How does a small helical protein cover a greasy surface that has charged side chains scattered through and around it? That is the problem posed by the Bacteriophage T5 Orf172 DNA-binding domain-containing protein from Thalassavirus, whose helices present leucines, methionines and aromatic rings alongside arginine, lysine and glutamate.

The target sequence is: MPKLVTNNRKQNLEKIEELFLERLKSEGITEALMGKMVKTFYGTAPWYSARSRKAQKSRRQMFYYMGHSLLLLCKKHSIPTKAGFVYAVTNKTFPNCVKLGHTKDCEDRLMQYQTHSPLKDYEMTWQQFTLDSYAAEQKLLSLFERIRPNGEWVSLQTEDTLKLKQLLNKSFKSLSY

The starting design, a 63-residue minibinder, is: MPFSFFDLMSGSGEDAEEDRFLIFLLIFAKALDLEISREDLEAIRKLLKGKKAREFFDRIYGR

This is the structural model for those sequences.
Amino acid sequence: MPKLVTNNRKQNLEKIEELFLERLKSEGITEALMGKMVKTFYGTAPWYSARSRKAQKSRRQMFYYMGHSLLLLCKKHSIPTKAGFVYAVTNKTFPNCVKLGHTKDCEDRLMQYQTHSPLKDYEMTWQQFTLDSYAAEQKLLSLFERIRPNGEWVSLQTEDTLKLKQLLNKSFKSLSY
Amino acid sequence: MPFSFFDLMSGSGEDAEEDRFLIFLLIFAKALDLEISREDLEAIRKLLKGKKAREFFDRIYGR
Repeated sequence: MPKLVTNNRKQNLEKIEELFLERLKSEGITEALMGKMVKTFYGTAPWYSARSRKAQKSRRQMFYYMGHSLLLLCKKHSIPTKAGFVYAVTNKTFPNCVKLGHTKDCEDRLMQYQTHSPLKDYEMTWQQFTLDSYAAEQKLLSLFERIRPNGEWVSLQTEDTLKLKQLLNKSFKSLSY
Repeated sequence: MPFSFFDLMSGSGEDAEEDRFLIFLLIFAKALDLEISREDLEAIRKLLKGKKAREFFDRIYGR
């Protein structure tokens, strides 16, 4: 069993990190791991029974935090993974259009969109951590294929634009736990 | 939200970022049922600089 030594802060953090690298290299990021981490965080609270908007928001933020942290760890140590975020980017200048994509880092990806915008007016209006972000993107794109007239941007009816997050969440359910 | 996850994430600076990452690693270790000795757990707790991070540690590993 691995044992942590307390000689200094940096050395102890490296030893903790090494325990996880073996697991990530051998089994990767799995649904079971994500479920256990969420349950570990919420184990003393009734998160599993709560359907309130606040509870749902908290779980989404926890999945984002954990997914982001795992992906940074994988990046730092060059561990390949299919896990990532699938996302939707919008811009008020182009209403009724959405760009679907995937990334290992939502903040970096949004900054890339903003690089060519004098108003910095792109918004990542929706994002979801998933165990295979490329596959998730392809499935979402296939659901909108008949409305993809111009490259990577998807044209939407006005009613779908108004309920975009609801539409994406509903379409995504088959891809995540 | 009783756990105040936002309070854990609200700190800034290098110490706060290290605390958050250490808490993430502890959640990861517990989720995988990795054994960490009581001596090592106490040493890790002393590495946490923020009061909120120590409160989350105590909730996860507390007695």

Nothing here rests on a binding measurement; every structure and outcome is a computed prediction.

## Trial 1: Positions 6 and 34

What does Phe6Glu + Leu34Ile do to the starting design? It is predicted to improve binding, and the variant becomes the current lead. In the binder's first helix, a ring resting on target Gln61 gives way to a carboxylate that grazes Lys54, Lys57, Ser58 and Gln61. In a binder loop, isoleucine keeps target Phe20 and adds Leu19. Either an acid near lysines or the wider nonpolar contact could account for the gain.

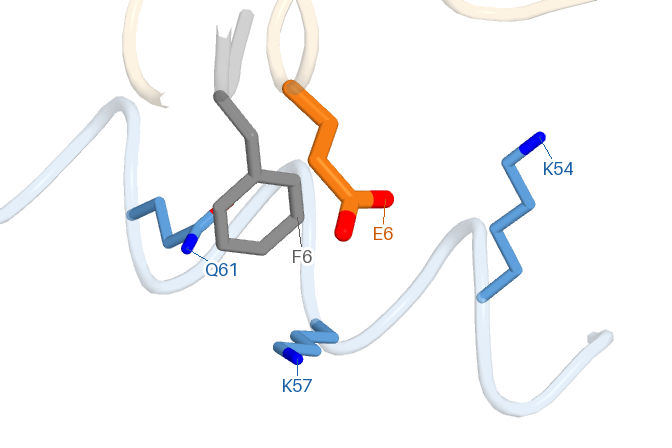
Phe6Glu near target Lys54, Lys57 and Gln61, with the old side chain gray, the new one orange and target residues blue. Throughout, dashed lines are the polar contacts of just the one model drawn; the discussion ignores those that don't recur across predictions.

## Trial 2: Positions 32 and 34

How does Leu32Met + Ile34Ala compare? It ranks about level, so the current lead stays. Methionine meets target Arg23 and Leu33 just as leucine does, while alanine lets go of Leu19 and Phe20. That loop contact seems dispensable, at least in this pairing.

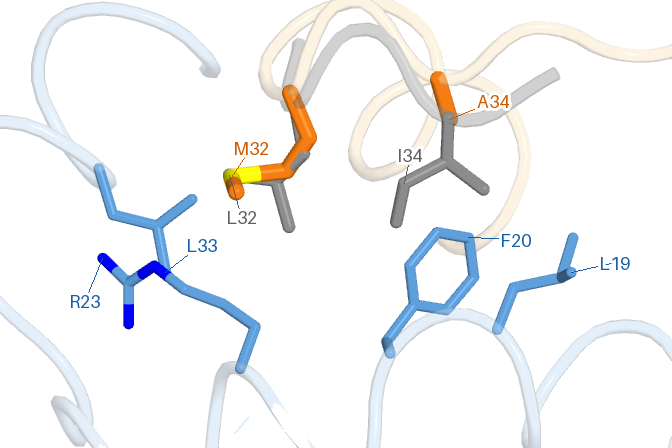
Leu32Met + Ile34Ala beside target Leu19, Phe20, Arg23 and Leu33.

## Trial 3: Aromatic rings in the second helix

What happens with Leu25Trp + Ala31Phe? The variant is expected to be a far weaker binder and is set aside. Beforehand, the leucine lies against target Ile16, Glu17 and Phe20, and the alanine against Lys36 and Met37. Afterward, the binder cannot be placed reliably. Crowding is a plausible cause, but there are no trustworthy new contacts to show it.

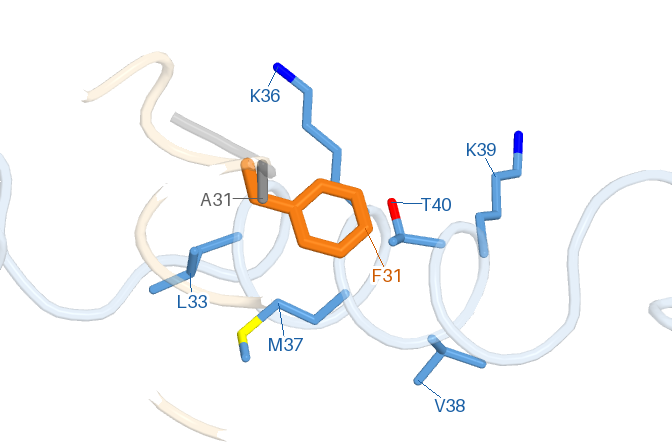
Ala31Phe with target Leu33, Lys36, Met37 and Thr40.

## Trial 4: Position 28

And Phe28Leu on its own? It ranks higher and is carried forward. The ring, on the binder's second helix, sits among target Phe20, Leu24, Leu33, Met37, Leu70 and Leu73. Leucine no longer reaches Leu24 or Leu73, and binder Phe24 loses a backbone hydrogen bond to target Tyr65. Lost contacts do not explain a gain; perhaps leucine fits this hydrophobic pocket with less strain.

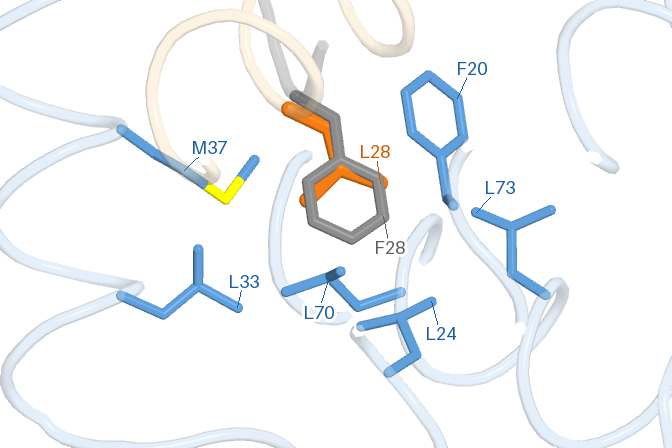
Phe28Leu among target Phe20, Leu24, Leu33, Met37, Leu70 and Leu73.

## Trial 5: Redistributing charge

Where does Glu14Arg + Leu28Arg + Asp33Gly + Ile60Thr land? It ranks far lower and is dropped. Binder Arg28 keeps target Phe20 and hydrogen-bonds to Ser69, but gives up Leu33, Met37 and Leu70. The other mutated positions have little or no target contact before or after. The binder shifts, losing its Glu18 salt bridge to target Arg9 and backbone hydrogen bonds to target Tyr65. Charge in an oily pocket is the likeliest cause, though it is not tested alone.

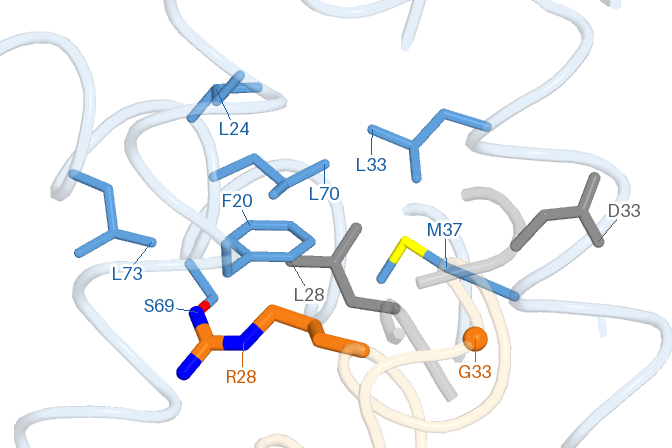
Leu28Arg + Asp33Gly with target Phe20, Leu33, Met37, Ser69 and Leu70.

## Trial 6: Nonpolar shapes

What about Leu28Ile + Ile34Trp? This pair is predicted to bind worse, leaving the current lead in place. Isoleucine retains only target Phe20 from the pocket, while tryptophan keeps Leu19 and Phe20 and trades Arg23 for Ile16. The binder moves, and its Phe3 leaves target Phe41. Either isoleucine's branching near the backbone or tryptophan's bulk might disturb the fit.

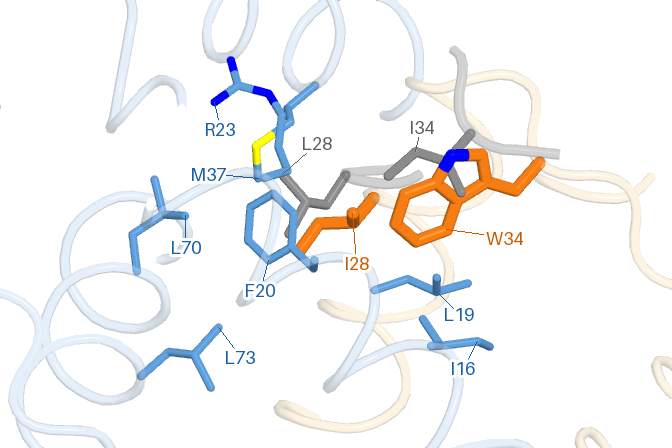
Leu28Ile + Ile34Trp with target Ile16, Leu19, Phe20, Arg23, Met37 and Leu70.

## Trial 7: Positions 2 and 18

Does Pro2Leu + Glu18Trp alter the ranking? Hardly, and neither mutation is kept. Leucine firms up a faint contact with target Trp47. In the second helix, tryptophan gives up the salt bridge to target Arg9 and contact with Leu4, lying instead against target Pro2, Val5, Arg9 and Leu13. New packing may roughly repay the lost charge pair.

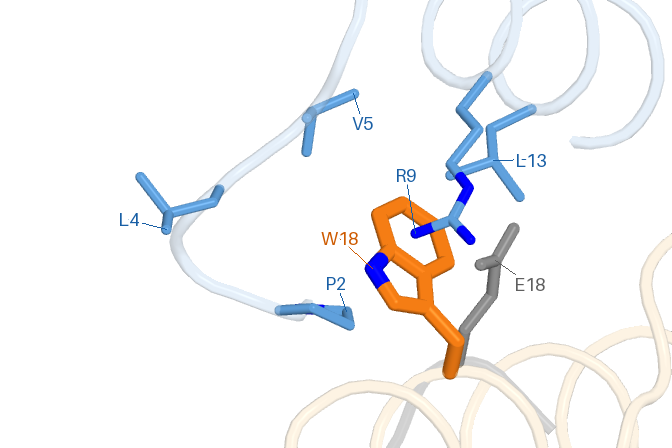
Glu18Trp beside target Pro2, Leu4, Val5, Arg9 and Leu13.

## Trial 8: Positions 18 and 34

How does Glu18Phe + Ile34Val fare? It is expected to be a stronger binder and becomes the current lead. Phenylalanine also forfeits the salt bridge, but rests on target Arg9 and Leu13. Valine holds target Leu19 and Phe20 while releasing Arg23. Elsewhere, binder Leu25 gains target Leu13 and Leu73, and binder Leu32 gains target Leu24, suggesting that the second helix settles more snugly.

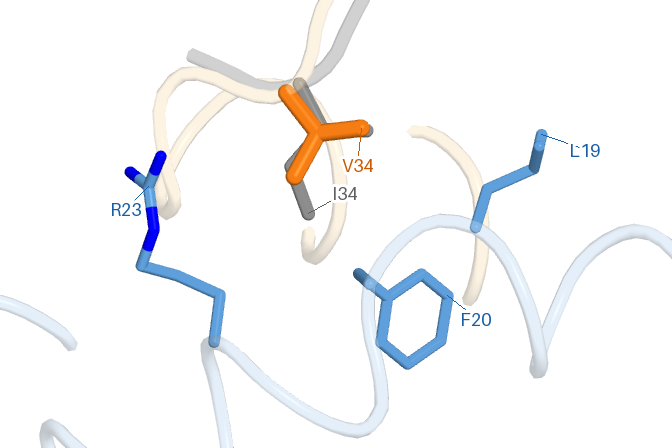
Ile34Val beside target Leu19, Phe20 and Arg23.

## Trial 9: A pair of leucines

What follows from Phe24Leu + Arg59Leu? The pair is predicted to impair binding and is discarded. At binder position 24, leucine keeps target Tyr65, Met66 and Ser69 but misses Met37, Leu70 and Leu73, which the ring reaches. In the fourth helix, replacing arginine removes hydrogen bonds to the backbone of target Phe41 and Tyr42, which a leucine side chain cannot make. Either loss could matter.

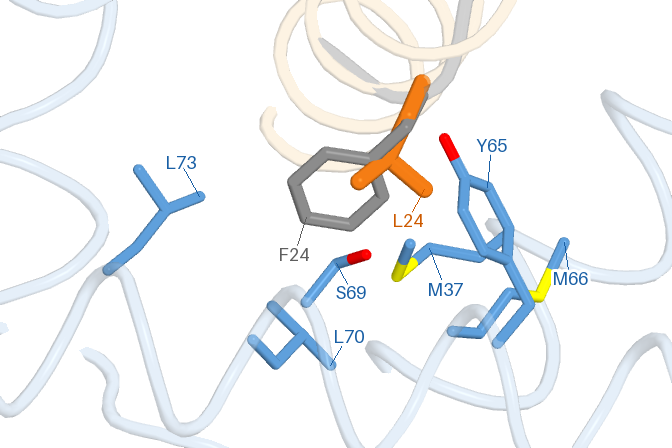
Phe24Leu among target Met37, Tyr65, Met66, Ser69, Leu70 and Leu73.

## Trial 10: Positions 8 and 20

Does Leu8Phe + Arg20Lys make a difference? Predicted binding is much the same, and the current lead stands. Phenylalanine turns a glancing touch on target Phe41 into real packing, and binder position 20 goes from skimming target Tyr65 to a backbone hydrogen bond with it. Added contacts need not raise a design's rank.

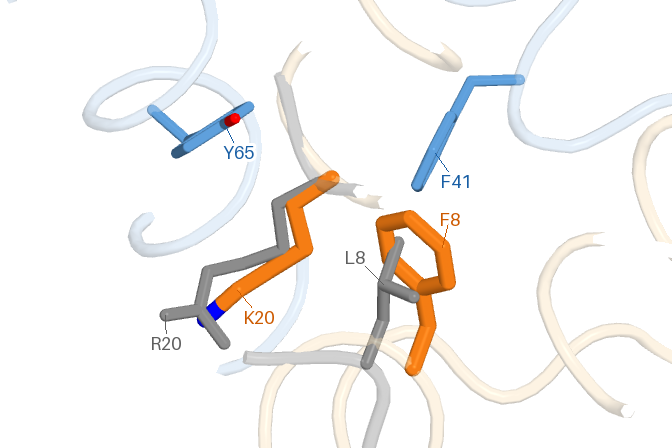
Leu8Phe + Arg20Lys with target Phe41 and Tyr65.

## Trial 11: An amide at position 18

What does Phe18Gln do by itself? It ranks lower, so phenylalanine stays. Glutamine still lies along target Arg9 but loses Leu13. Binder Phe21 and Leu25 also lose that leucine, and Leu25 parts from target Leu73. This single mutation suggests that the ring supports a shared hydrophobic cluster that a polar amide cannot maintain.

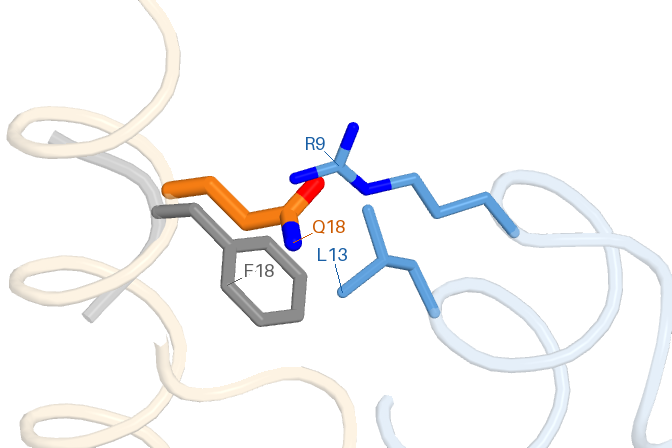
Phe18Gln beside target Arg9 and Leu13.

## Trial 12: Positions 32 and 60

And Leu32Ser + Ile60Arg? The design is predicted to bind far worse and is not retained. Binder Leu32 nestles among target Phe20, Arg23, Leu24 and Leu33, with a backbone hydrogen bond to Arg23; serine only brushes Arg23 and Leu33. Binder position 60 swaps contact with target Thr40 for a hydrogen bond to the Phe41 backbone. Since methionine is tolerated at 32, lost nonpolar bulk is a reasonable explanation, although the arginine may contribute.

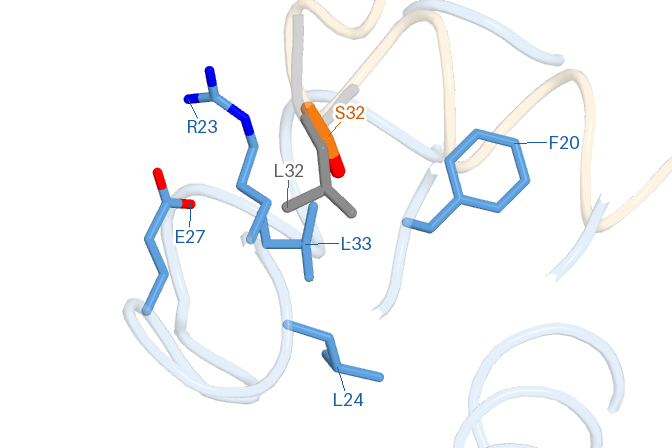
Leu32Ser among target Phe20, Arg23, Leu24, Glu27 and Leu33.

## Trial 13: Positions 30 and 33

Where does Lys30Arg + Asp33Glu rank? About even with the current lead, which remains. Arginine leans on target Thr40 as lysine does, and glutamate preserves the binder loop's salt bridge to target Lys36. Charges and partners are conserved, so the extra length apparently matters little.

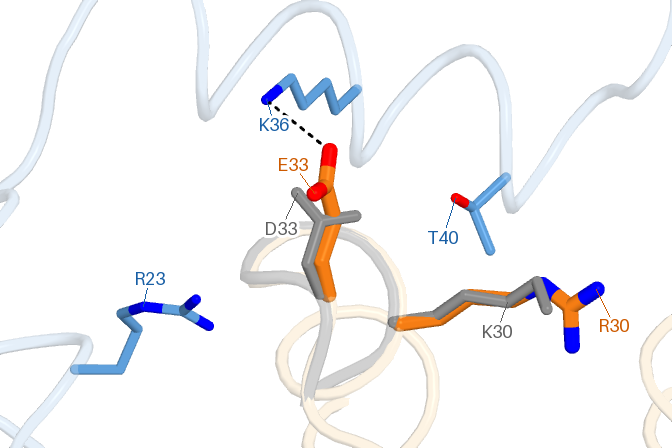
Lys30Arg + Asp33Glu near target Arg23, Lys36 and Thr40.

## Trial 14: Smaller side chains

What comes of Ile27Gly + Lys30Val? The ranking scarcely moves, and the pair is not adopted. Binder Ile27 covers target Met37, Thr40, Phe41 and Met66; glycine loses Met66 and merely skims the rest. Valine likewise loosens the contact with target Thr40. The contacts do not explain why so much packing can go without a clear cost.

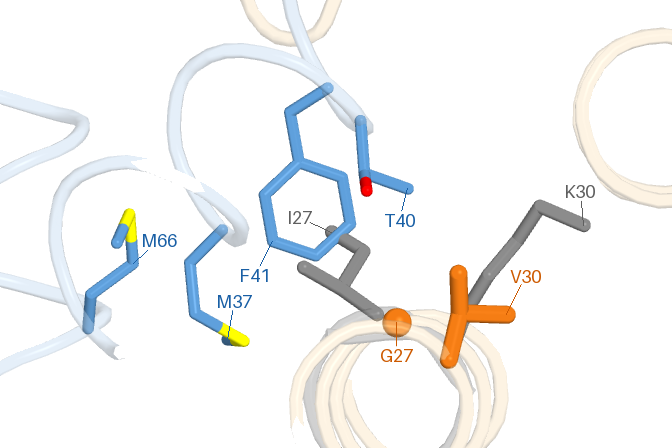
Ile27Gly + Lys30Val with target Met37, Thr40, Phe41 and Met66.

## Trial 15: The amino terminus

Does Met1Ile register? It leaves predicted binding essentially unchanged, and methionine stays. Neither side chain has a lasting contact with the target, so there is presumably little to gain or lose.

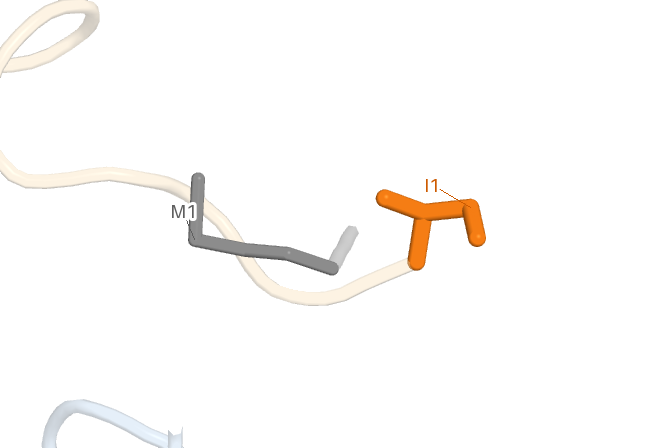
Met1Ile, with the old binder laid onto the new pose and no target residue close enough to draw.

## Trial 16: Position 20

How does Arg20Lys behave alone? It ranks about the same, so the current lead keeps arginine. Both residues are long and positive, and here both only graze target Tyr65. The backbone hydrogen bond seen alongside Leu8Phe does not recur.

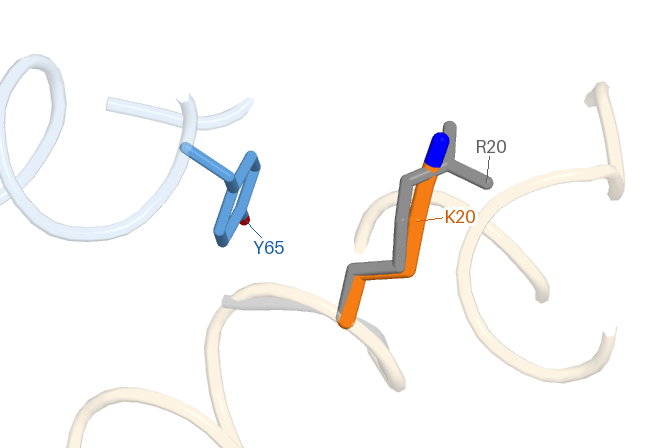
Arg20Lys beside target Tyr65.

## Trial 17: Two helices and a loop

What is the effect of Leu25Arg + Asp33Tyr + Phe56Val + Arg59Asn? The combination is predicted to bind better and becomes the current lead. Binder Arg25 loses target Ile16 and Leu73, but stays against Leu13, Glu17 and Phe20 and forms a salt bridge with Glu17. A hydrocarbon stem with a charged tip plausibly suits this mixed patch.

Tyrosine replaces the salt bridge to target Lys36 with packing and adds a backbone hydrogen bond to Arg23. Valine still touches target Phe41, and asparagine bonds to its backbone, though no longer to that of Tyr42. No single mutation can take the credit.

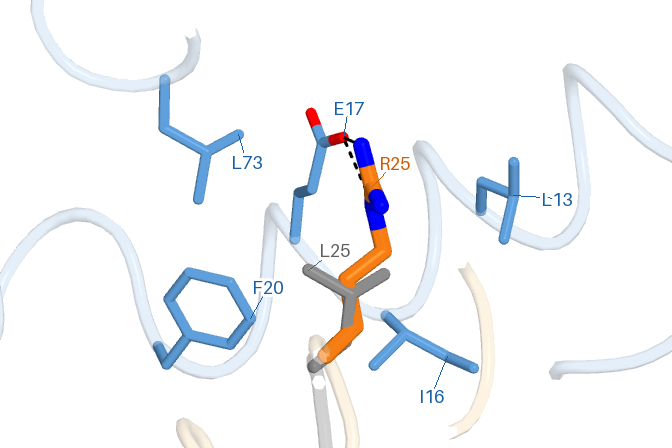
Leu25Arg among target Leu13, Ile16, Glu17, Phe20 and Leu73.

## Trial 18: Positions 3 and 22

How about Phe3Leu + Leu22Glu? This variant is expected to be a weaker binder and is set aside. Leucine only just reaches target Phe41, where the ring sits firmly, and glutamate abandons target Leu13. Binder Asn59 also loses its hydrogen bond to the target Phe41 backbone. Thinner hydrophobic cover at either spot may be responsible.

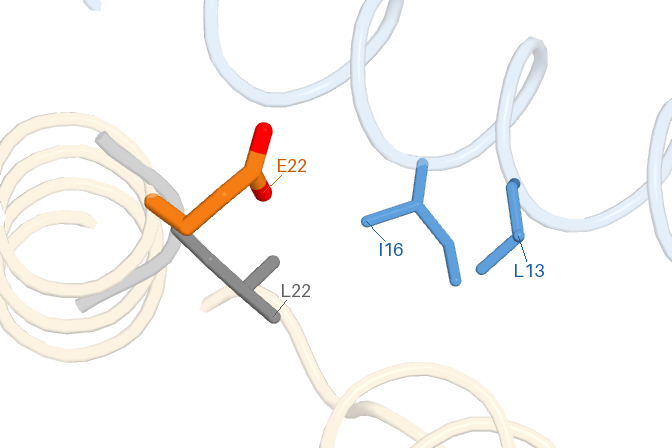
Leu22Glu near target Leu13 and Ile16.

## What the target wants

The best design overall comes from trial 17 and carries Phe6Glu + Glu18Phe + Leu25Arg + Phe28Leu + Asp33Tyr + Leu34Val + Phe56Val + Arg59Asn. It ranks far higher than the start, with a confidently predicted interface.

Its sequence is: MPFSFEDLMSGSGEDAEFDRFLIFRLILAKALYVEISREDLEAIRKLLKGKKAREVFDNIYGR

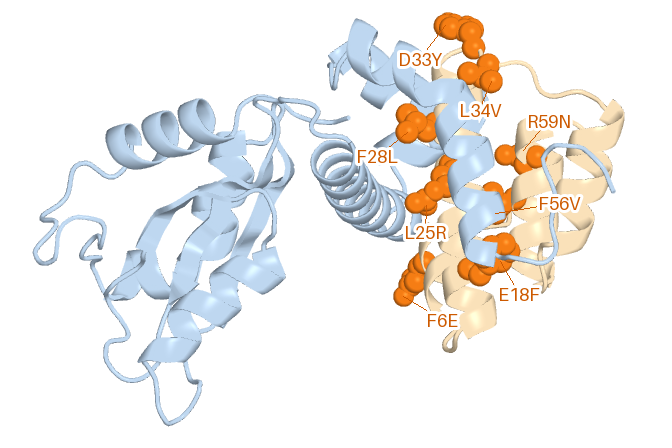
The whole final complex, with the target pale blue, the binder pale orange and side chains that differ from the start as orange spheres.

The predictions favor a largely hydrophobic face on the binder's second helix. Single mutations give the firmest evidence: leucine over phenylalanine at 28, facing target Phe20, Leu33, Met37 and Leu70, and phenylalanine over glutamine at 18, facing target Arg9 and Leu13. Combined mutations suggest keeping phenylalanine at binder positions 3 and 24, leucine at 22, and leucine or methionine at 32.

The favored design also pairs polar groups with partners: binder Glu6 with target Lys57, binder Arg25 with target Glu17, and binder Asn59 with the target Phe41 backbone. Binder positions 1, 20, 27 and 30 tolerate the changes tried, and 34 accepts modest aliphatic side chains.

The predictions disfavor designs with arginine or isoleucine at 28, serine at 32, glutamate at 22, or large rings at both 25 and 31, though each of these warnings rests on mutations made together.